# Fitting a minibinder to a UPF0033 protein

A tryptophan sits on a loop of our target, offering the largest ring system in a site that also holds a leucine, a histidine and several prolines. The target is a UPF0033 domain-containing protein from Streptomycetaceae, and we approach it with a 74-residue minibinder.

Target sequence: MTAAGEADITVDGTGLLCVTLLLGLRAAIEDAAPGTHVHVMATDPAAPLDLPAWCHMTGHHYLGPVPNTAEPPVYALRLTTDARPTHPDAPWHTTEPSAGRREFT

Starting binder: SNLYSREFAKSLLKDYKEAIKRLKRKIRAGDSEEYRRVATSAIERIEEFIEYFSEEDREDFEEVIDELREAIAQ

A model of the two together, with the target as the first chain:
Amino acid sequence: MTAAGEADITVDGTGLLCVTLLLGLRAAIEDAAPGTHVHVMATDPAAPLDLPAWCHMTGHHYLGPVPNTAEPPVYALRLTTDARPTHPDAPWHTTEPSAGRREFT
Amino acid sequence: SNLYSREFAKSLLKDYKEAIKRLKRKIRAGDSEEYRRVATSAIERIEEFIEYFSEEDREDFEEVIDELREAIAQ
């Protein structure tokens, strides 16, 4: 499987503002293993700004827009080993892992 | 210190500059209210994380903020 061409999980965020979309993304990946490829369908014009920022904040790897997607646009990311979860009600706030695993910038 | 890498800063900056071009086009075309809100939200987001960039990289994001403000004002 290539990084951008195929997905293990697809999150349908069409019609959602990014704040809501990111809550759904958090829930969809809660039990997923590192290395999982995720496609996010997103129509909020903030998505190309918010998705890379969210990936950096959590530690996931932003892969960018999926080629040949536009209705809706689709954005790809890859889950990482040491990513930090976000709060279930606040997508821009990470929680500490229960063990206090690692510092992030 | 725990700063964002230079490579990540360059990648994010590229994505933001491409998005700003689209925002400017949409605002000029009359779809302006929603896209001005998006630009305002982007400024707020950048201001939340700008301290985590090196001083050199911060200057690039200050320019992005200025471009977003110009788009809002046009």

Every structure and outcome here comes from computation, and none has been checked by experiment. In each trial a script mutates the best binder so far, which we call the reference, and we compare the two. Mutated positions always belong to the binder.

## Trial 1: positions 2 and 34

We begin with N to H at position 2 and E to R at position 34. N2, in a loop, grazes target F104, while E34, in helix 2, rests against target P45.

The variant ranks worse, so we keep the starting design. The prediction cannot place this binder confidently, which leaves no contacts to tell us which mutation matters.

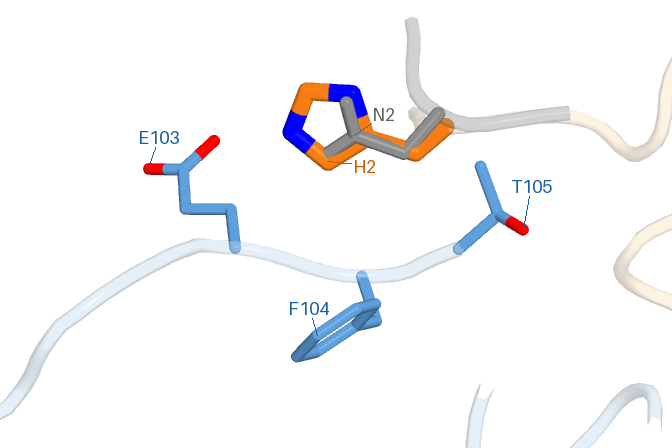
N to H at position 2, overlaid on the reference pose near target E103, F104 and T105, with the old side chain gray, the new one orange and target residues blue. Each close-up shows one of several predicted models, with close polar atoms joined by dashes; only those that persist from model to model count as bonds in the text.

## Trial 2: positions 16 and 45

Next come Y to L at position 16 and R to D at position 45. Y16, in helix 1, touches target L49 and hydrogen-bonds to its backbone. R45, in helix 2, lies against target W92.

Predicted affinity falls, and the reference stands. No reliable pose emerges. Leucine cannot make that side-chain hydrogen bond, and aspartate suits an aromatic face less well than arginine, so either change could be responsible.

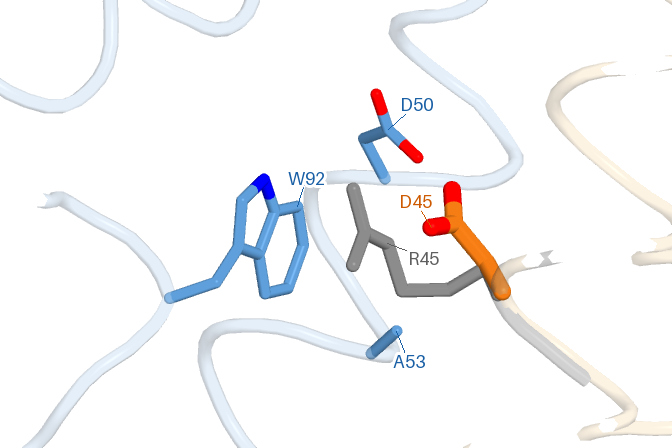
R to D at position 45, overlaid on the reference pose near target D50, A53 and W92.

## Trial 3: positions 4 and 8

Now take Y to P at position 4, in the opening loop, and F to D at position 8, in helix 1. Both original rings lean on target H56.

This design comes out far ahead in the prediction and becomes the reference. P4 has no steady target contact, and D8 only brushes that histidine. But the binder shifts, bringing its Y16 against target A53 and its F53 against target H56. Removing the rings may permit a better seating, though we cannot credit either mutation alone.

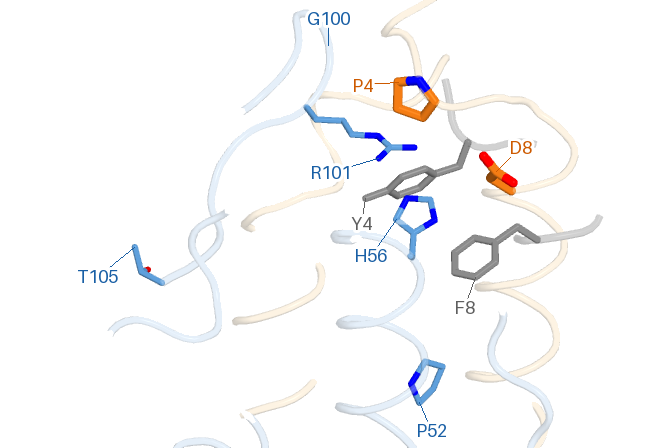
Y to P at position 4 and F to D at position 8, with target P52, H56, G100 and R101.

## Trial 4: positions 40 and 53

Here we have T to A at position 40 and F to Y at position 53. T40, in helix 2, has no consistent target partner. F53, in a loop, sits against target H56.

Predicted affinity rises, and we carry both mutations forward. Y53 keeps the histidine contact and adds a hydrogen bond to it, a plausible source of the gain. A40 stays off the interface, and binder Y16 loses touch with target A53.

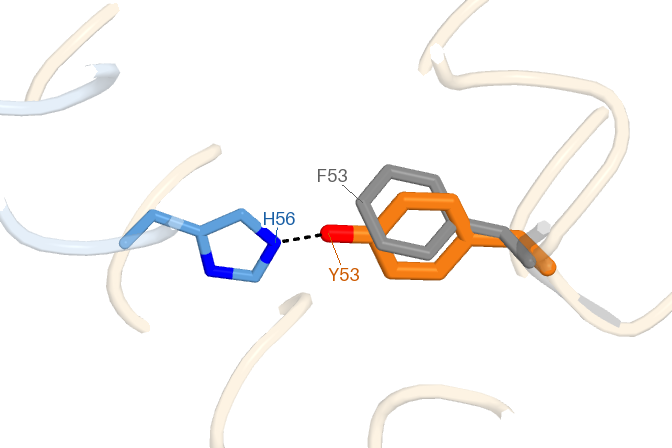
F to Y at position 53, beside target H56.

## Trial 5: positions 8 and 23

Both mutations lie in helix 1: D to S at position 8 and L to A at position 23. The old residues lightly touch target H56 and L49, respectively.

The pair ranks far worse and is dropped. S8 hydrogen-bonds to target H56, but A23 loses contact, the binder moves, and its Y35 leaves target P45. The new bond apparently cannot make up for the lost packing.

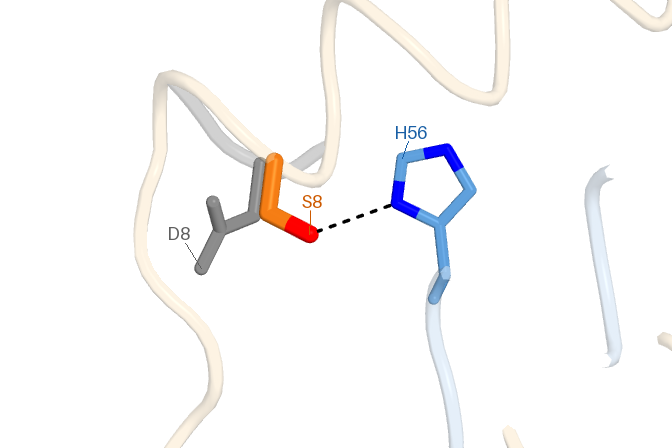
D to S at position 8, beside target H56.

## Trial 6: position 34

Consider a single mutation, E to Y at position 34, where the glutamate meets target P45.

It is predicted to be very harmful, so E34 stays. The variant finds no dependable placement. Aromatic rings often stack well on proline, but this spot may lack room for one.

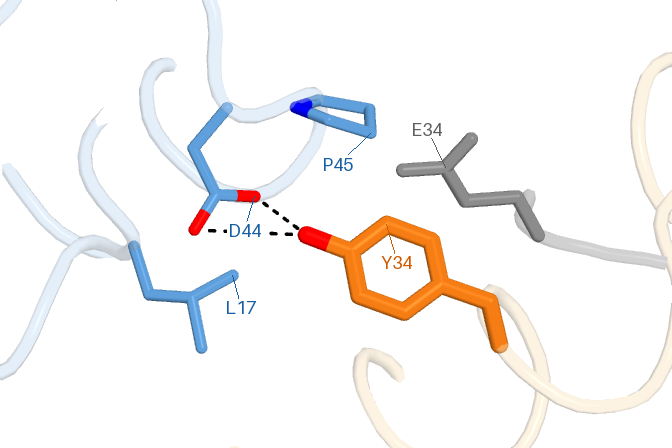
E to Y at position 34, with target L17, D44 and P45.

## Trial 7: positions 4 and 38

We turn to P to N at position 4 and V to Y at position 38. In the current reference, P4 just reaches target H56, and V38, in helix 2, nestles against target P45 and A46.

Predicted affinity falls sharply, and neither mutation is kept. The pose is uncertain. Tyrosine may be too large to fit against that target loop, although losing the proline could also matter.

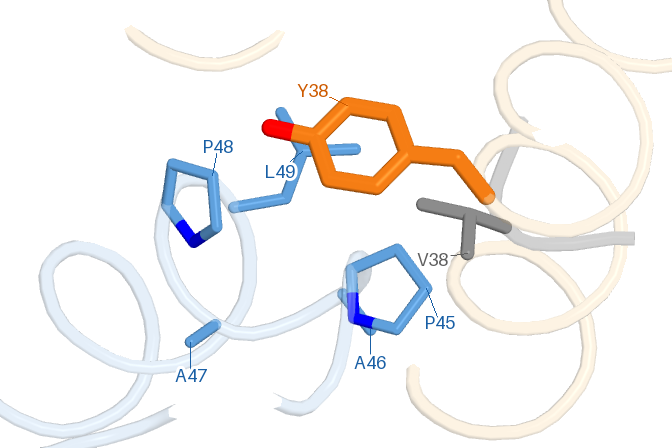
V to Y at position 38, with target P45, A46, P48 and L49.

## Trial 8: positions 22 and 45

Two arginines change: R to E at position 22, in helix 1, and R to M at position 45. R22 skims target P65, while R45 lies along target W92.

The variant comes out far behind in the prediction, and we keep both arginines. In a shifted pose, E22 loses contact and M45 touches target A53 and W92. Reaching the tryptophan is evidently not enough. The loss of positive charge at either position may be the cost.

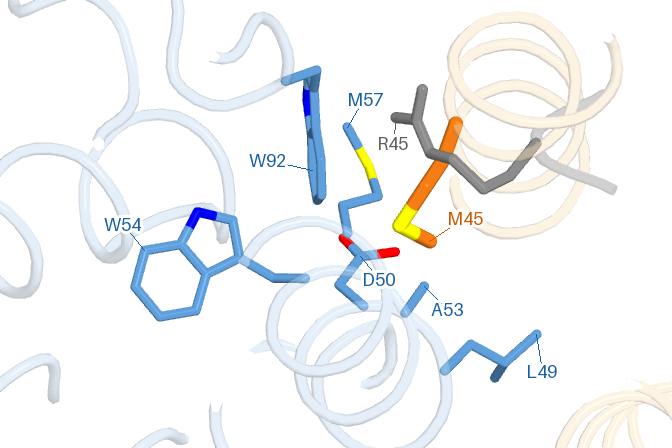
R to M at position 45, with target D50, A53, W54 and W92.

## Trial 9: positions 19 and 45

Try A to V at position 19 with R to I at position 45. A19, in helix 1, tucks against target P48 and L49, and R45 contacts target W92.

This ranks far worse, leaving the reference in place. We have no trustworthy pose to inspect. Both replacements branch close to the backbone, which could crowd the interface or weaken the helices.

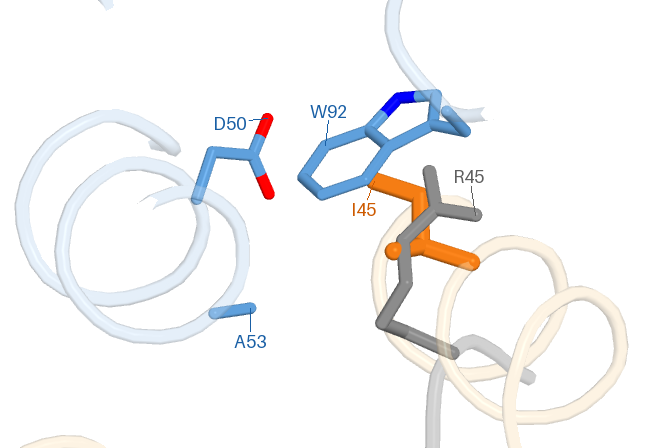
R to I at position 45, with target D50, A53 and W92.

## Trial 10: positions 34 and 35

These neighbours in helix 2 both touch target P45. The mutations are E to V at position 34 and Y to S at position 35.

Together they are predicted to be strongly harmful, and we discard them. V34 still meets the proline, but S35 does not. That suggests the tyrosine ring supplies packing that little serine cannot replace.

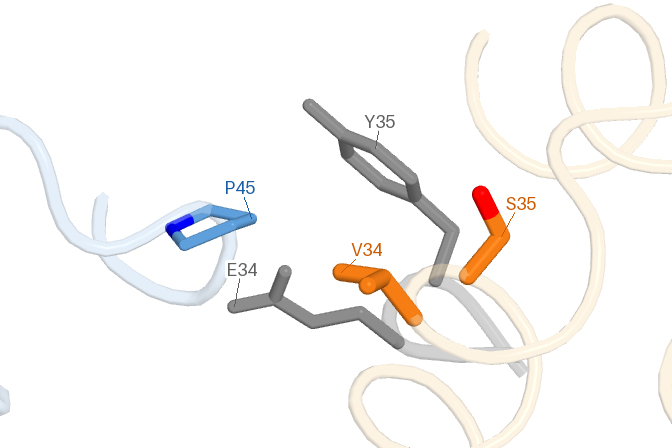
E to V at position 34 and Y to S at position 35, beside target P45.

## Trial 11: positions 16 and 35

Now we exchange two tyrosines, with Y to M at position 16 and Y to W at position 35. They rest on target L49 and P45, respectively.

Predicted affinity falls steeply, so both tyrosines remain. The prediction settles on no clear arrangement. Since both replacements are largely hydrophobic, shape or the hydroxyl probably matters at one position at least.

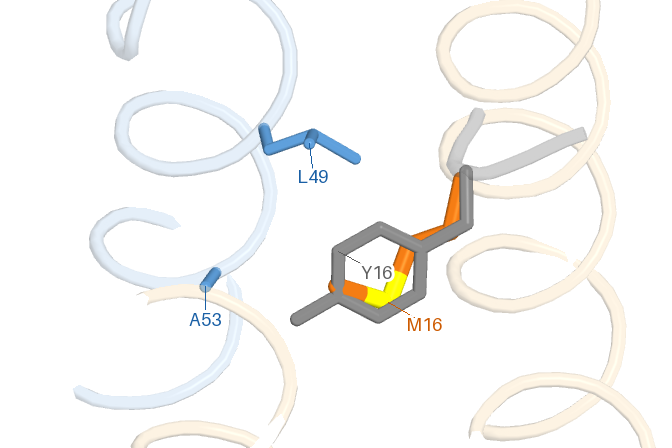
Y to M at position 16, with target L49 and A53.

## Trial 12: positions 19 and 53

What about A to L at position 19 and Y to S at position 53? A19 adjoins target P48 and L49, while Y53 offers target H56 both its ring and a hydrogen bond.

The design ranks far worse and is set aside. Its placement is unreliable. Leucine may overfill a tight space, and serine may be too short to reach the histidine, but we cannot separate those effects.

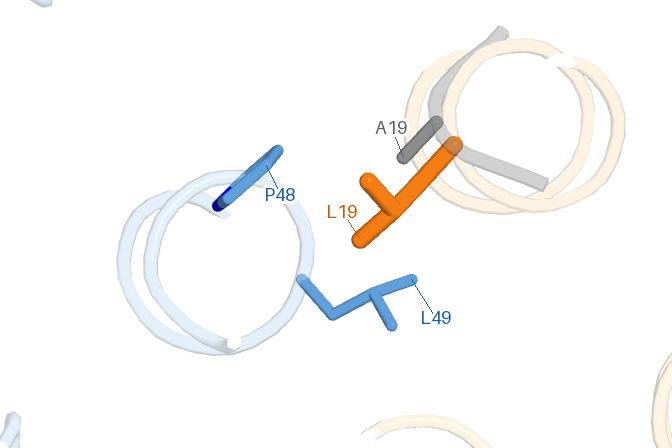
A to L at position 19, overlaid on the reference pose near target P48 and L49.

## Trial 13: position 53

This time the only mutation is Y to F at position 53, removing the hydroxyl that bonds to target H56.

Phenylalanine comes out behind in the prediction, so tyrosine stays. The ring still meets the histidine, but without the hydrogen bond, and the pose shifts so that binder Y16 regains target A53. Because binder A40 is unchanged, this isolates a benefit from the hydroxyl, probably through that bond.

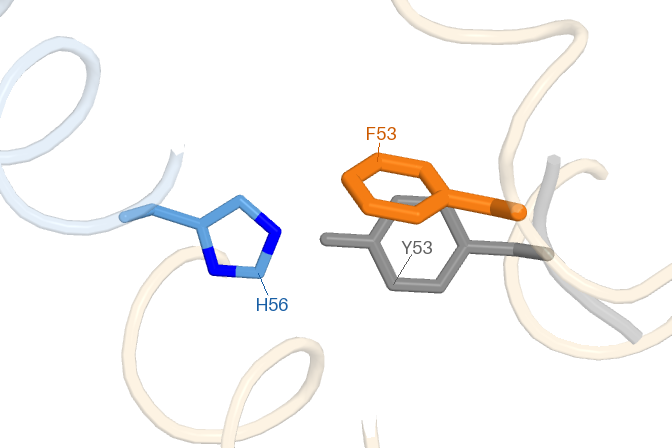
Y to F at position 53, beside target H56.

## Trial 14: position 38

Take V to A at position 38, where the valine fits against target P45 and A46.

The mutation is predicted to be helpful, and this design becomes the reference. Alanine keeps the same partners, so the contacts alone do not explain the gain. A smaller side chain may let helix 2 sit more comfortably, which would also fit the tyrosine result in trial 7.

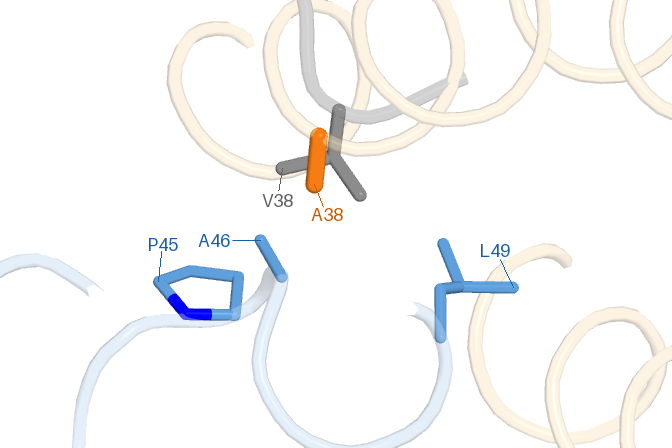
V to A at position 38, with target P45, A46 and L49.

## Trial 15: positions 34 and 52

Within helix 2, we make E to A at position 34 and Y to N at position 52. E34 lies against target P45, and Y52 grazes target E103.

The pair is predicted to be harmless, ranking about the same, and the reference is unchanged. A34 only brushes the proline, N52 loses contact, and binder P4 settles against target H56. Neither original side chain seems essential, though the new contact might offset a loss.

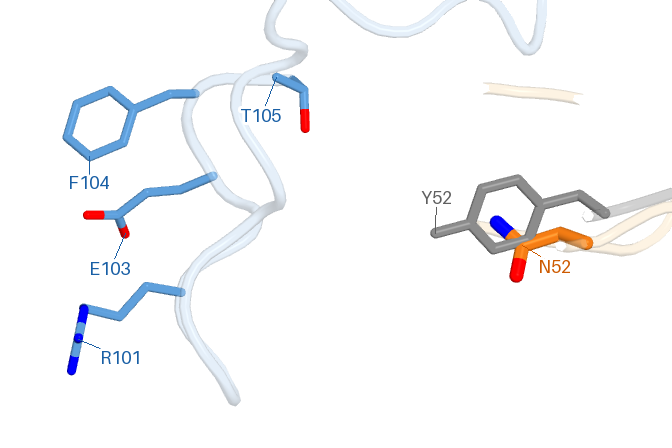
Y to N at position 52, with target R101, E103, F104 and T105.

## Trial 16: positions 19 and 52

Y to N at position 52 returns, now with A to G at position 19. Y52 lightly touches target E103, and A19 presses against target P48 and L49.

Predicted affinity falls a long way, and we keep neither. G19 scarcely reaches its partners and N52 has none, although binder Y16 gains target A53. Since N52 is tolerated in trial 15, suspicion falls on glycine, which removes a packing methyl group and tends to loosen helices.

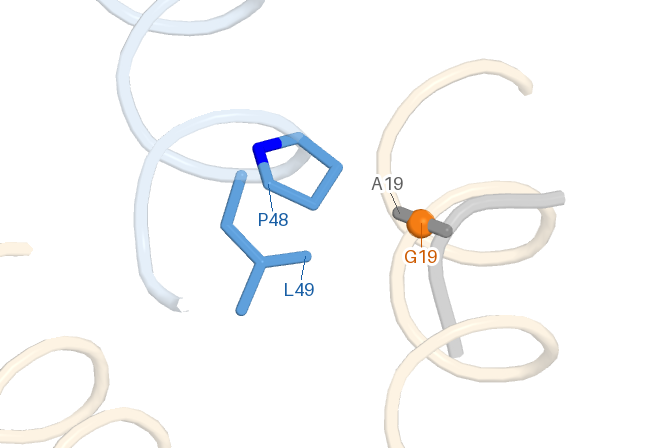
A to G at position 19, with target P48 and L49.

## Trial 17: positions 16 and 48

Here are Y to F at position 16 and E to F at position 48. Y16 leans on target L49, while E48, in helix 2, skims target F104.

The variant ranks far worse, and the reference holds. F16 touches target L49 and A53, while F48 finds no steady partner. The missing hydroxyl or an exposed hydrophobic ring could be costly, but the contacts do not settle it.

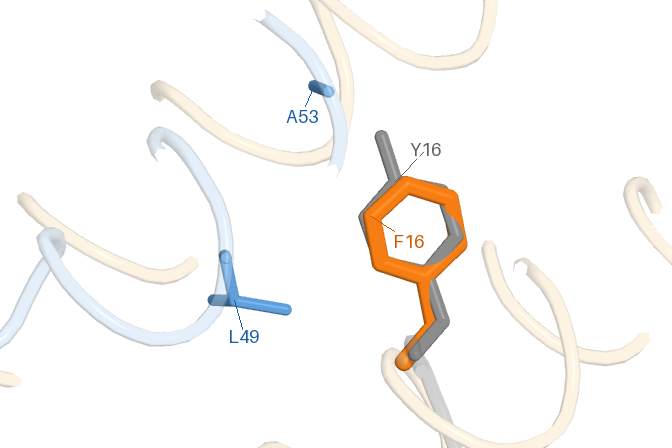
Y to F at position 16, with target L49 and A53.

## What this target wants

Our best design comes from trial 14. It ranks far better than the start and has a confidently predicted interface. It carries Y to P at position 4, F to D at position 8, V to A at position 38, T to A at position 40 and F to Y at position 53.

Final binder: SNLPSREDAKSLLKDYKEAIKRLKRKIRAGDSEEYRRAAASAIERIEEFIEYYSEEDREDFEEVIDELREAIAQ

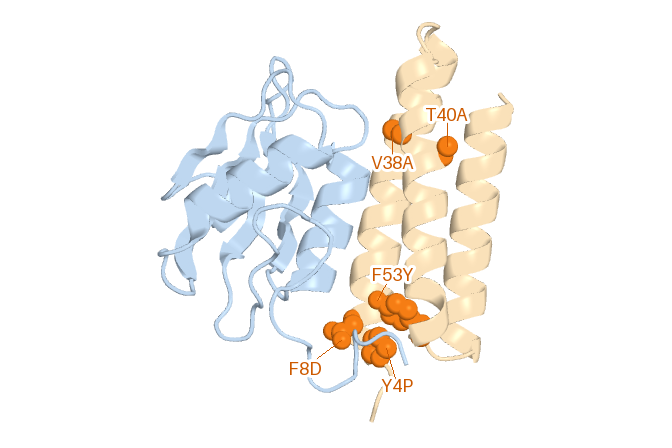
The whole final complex, with the target pale blue, the binder pale orange and side chains that differ from the start as orange spheres.

Two binder helices carry the modelled interface. In helix 1, L12 meets target P52 and H56, D15 meets target P52 and Y62, Y16 covers target L49, and A19 fits against target P48 and L49. In helix 2, E34, Y35 and A38 gather around target P45, with A38 also reaching target A46. A42 touches target L49, and R45 lies against target W92.

The predictions favor alanine at binder positions 19 and 38, and tyrosine over phenylalanine at 53, although Y53 is not among the final model's main contacts. They also favor keeping tyrosines at 16 and 35 and arginine at 45, and replacing the rings at 4 and 8 with proline and aspartate, but that evidence comes from paired mutations. Positions 12, 15 and 42 remain untested.

What should we avoid? The predictions lean against bulk at 19 and 38, glycine at 19, and tyrosine at 34, where glutamate or alanine serves. Overall, they favor small side chains where the helices approach the target closely, with tyrosines and an arginine reaching out around them.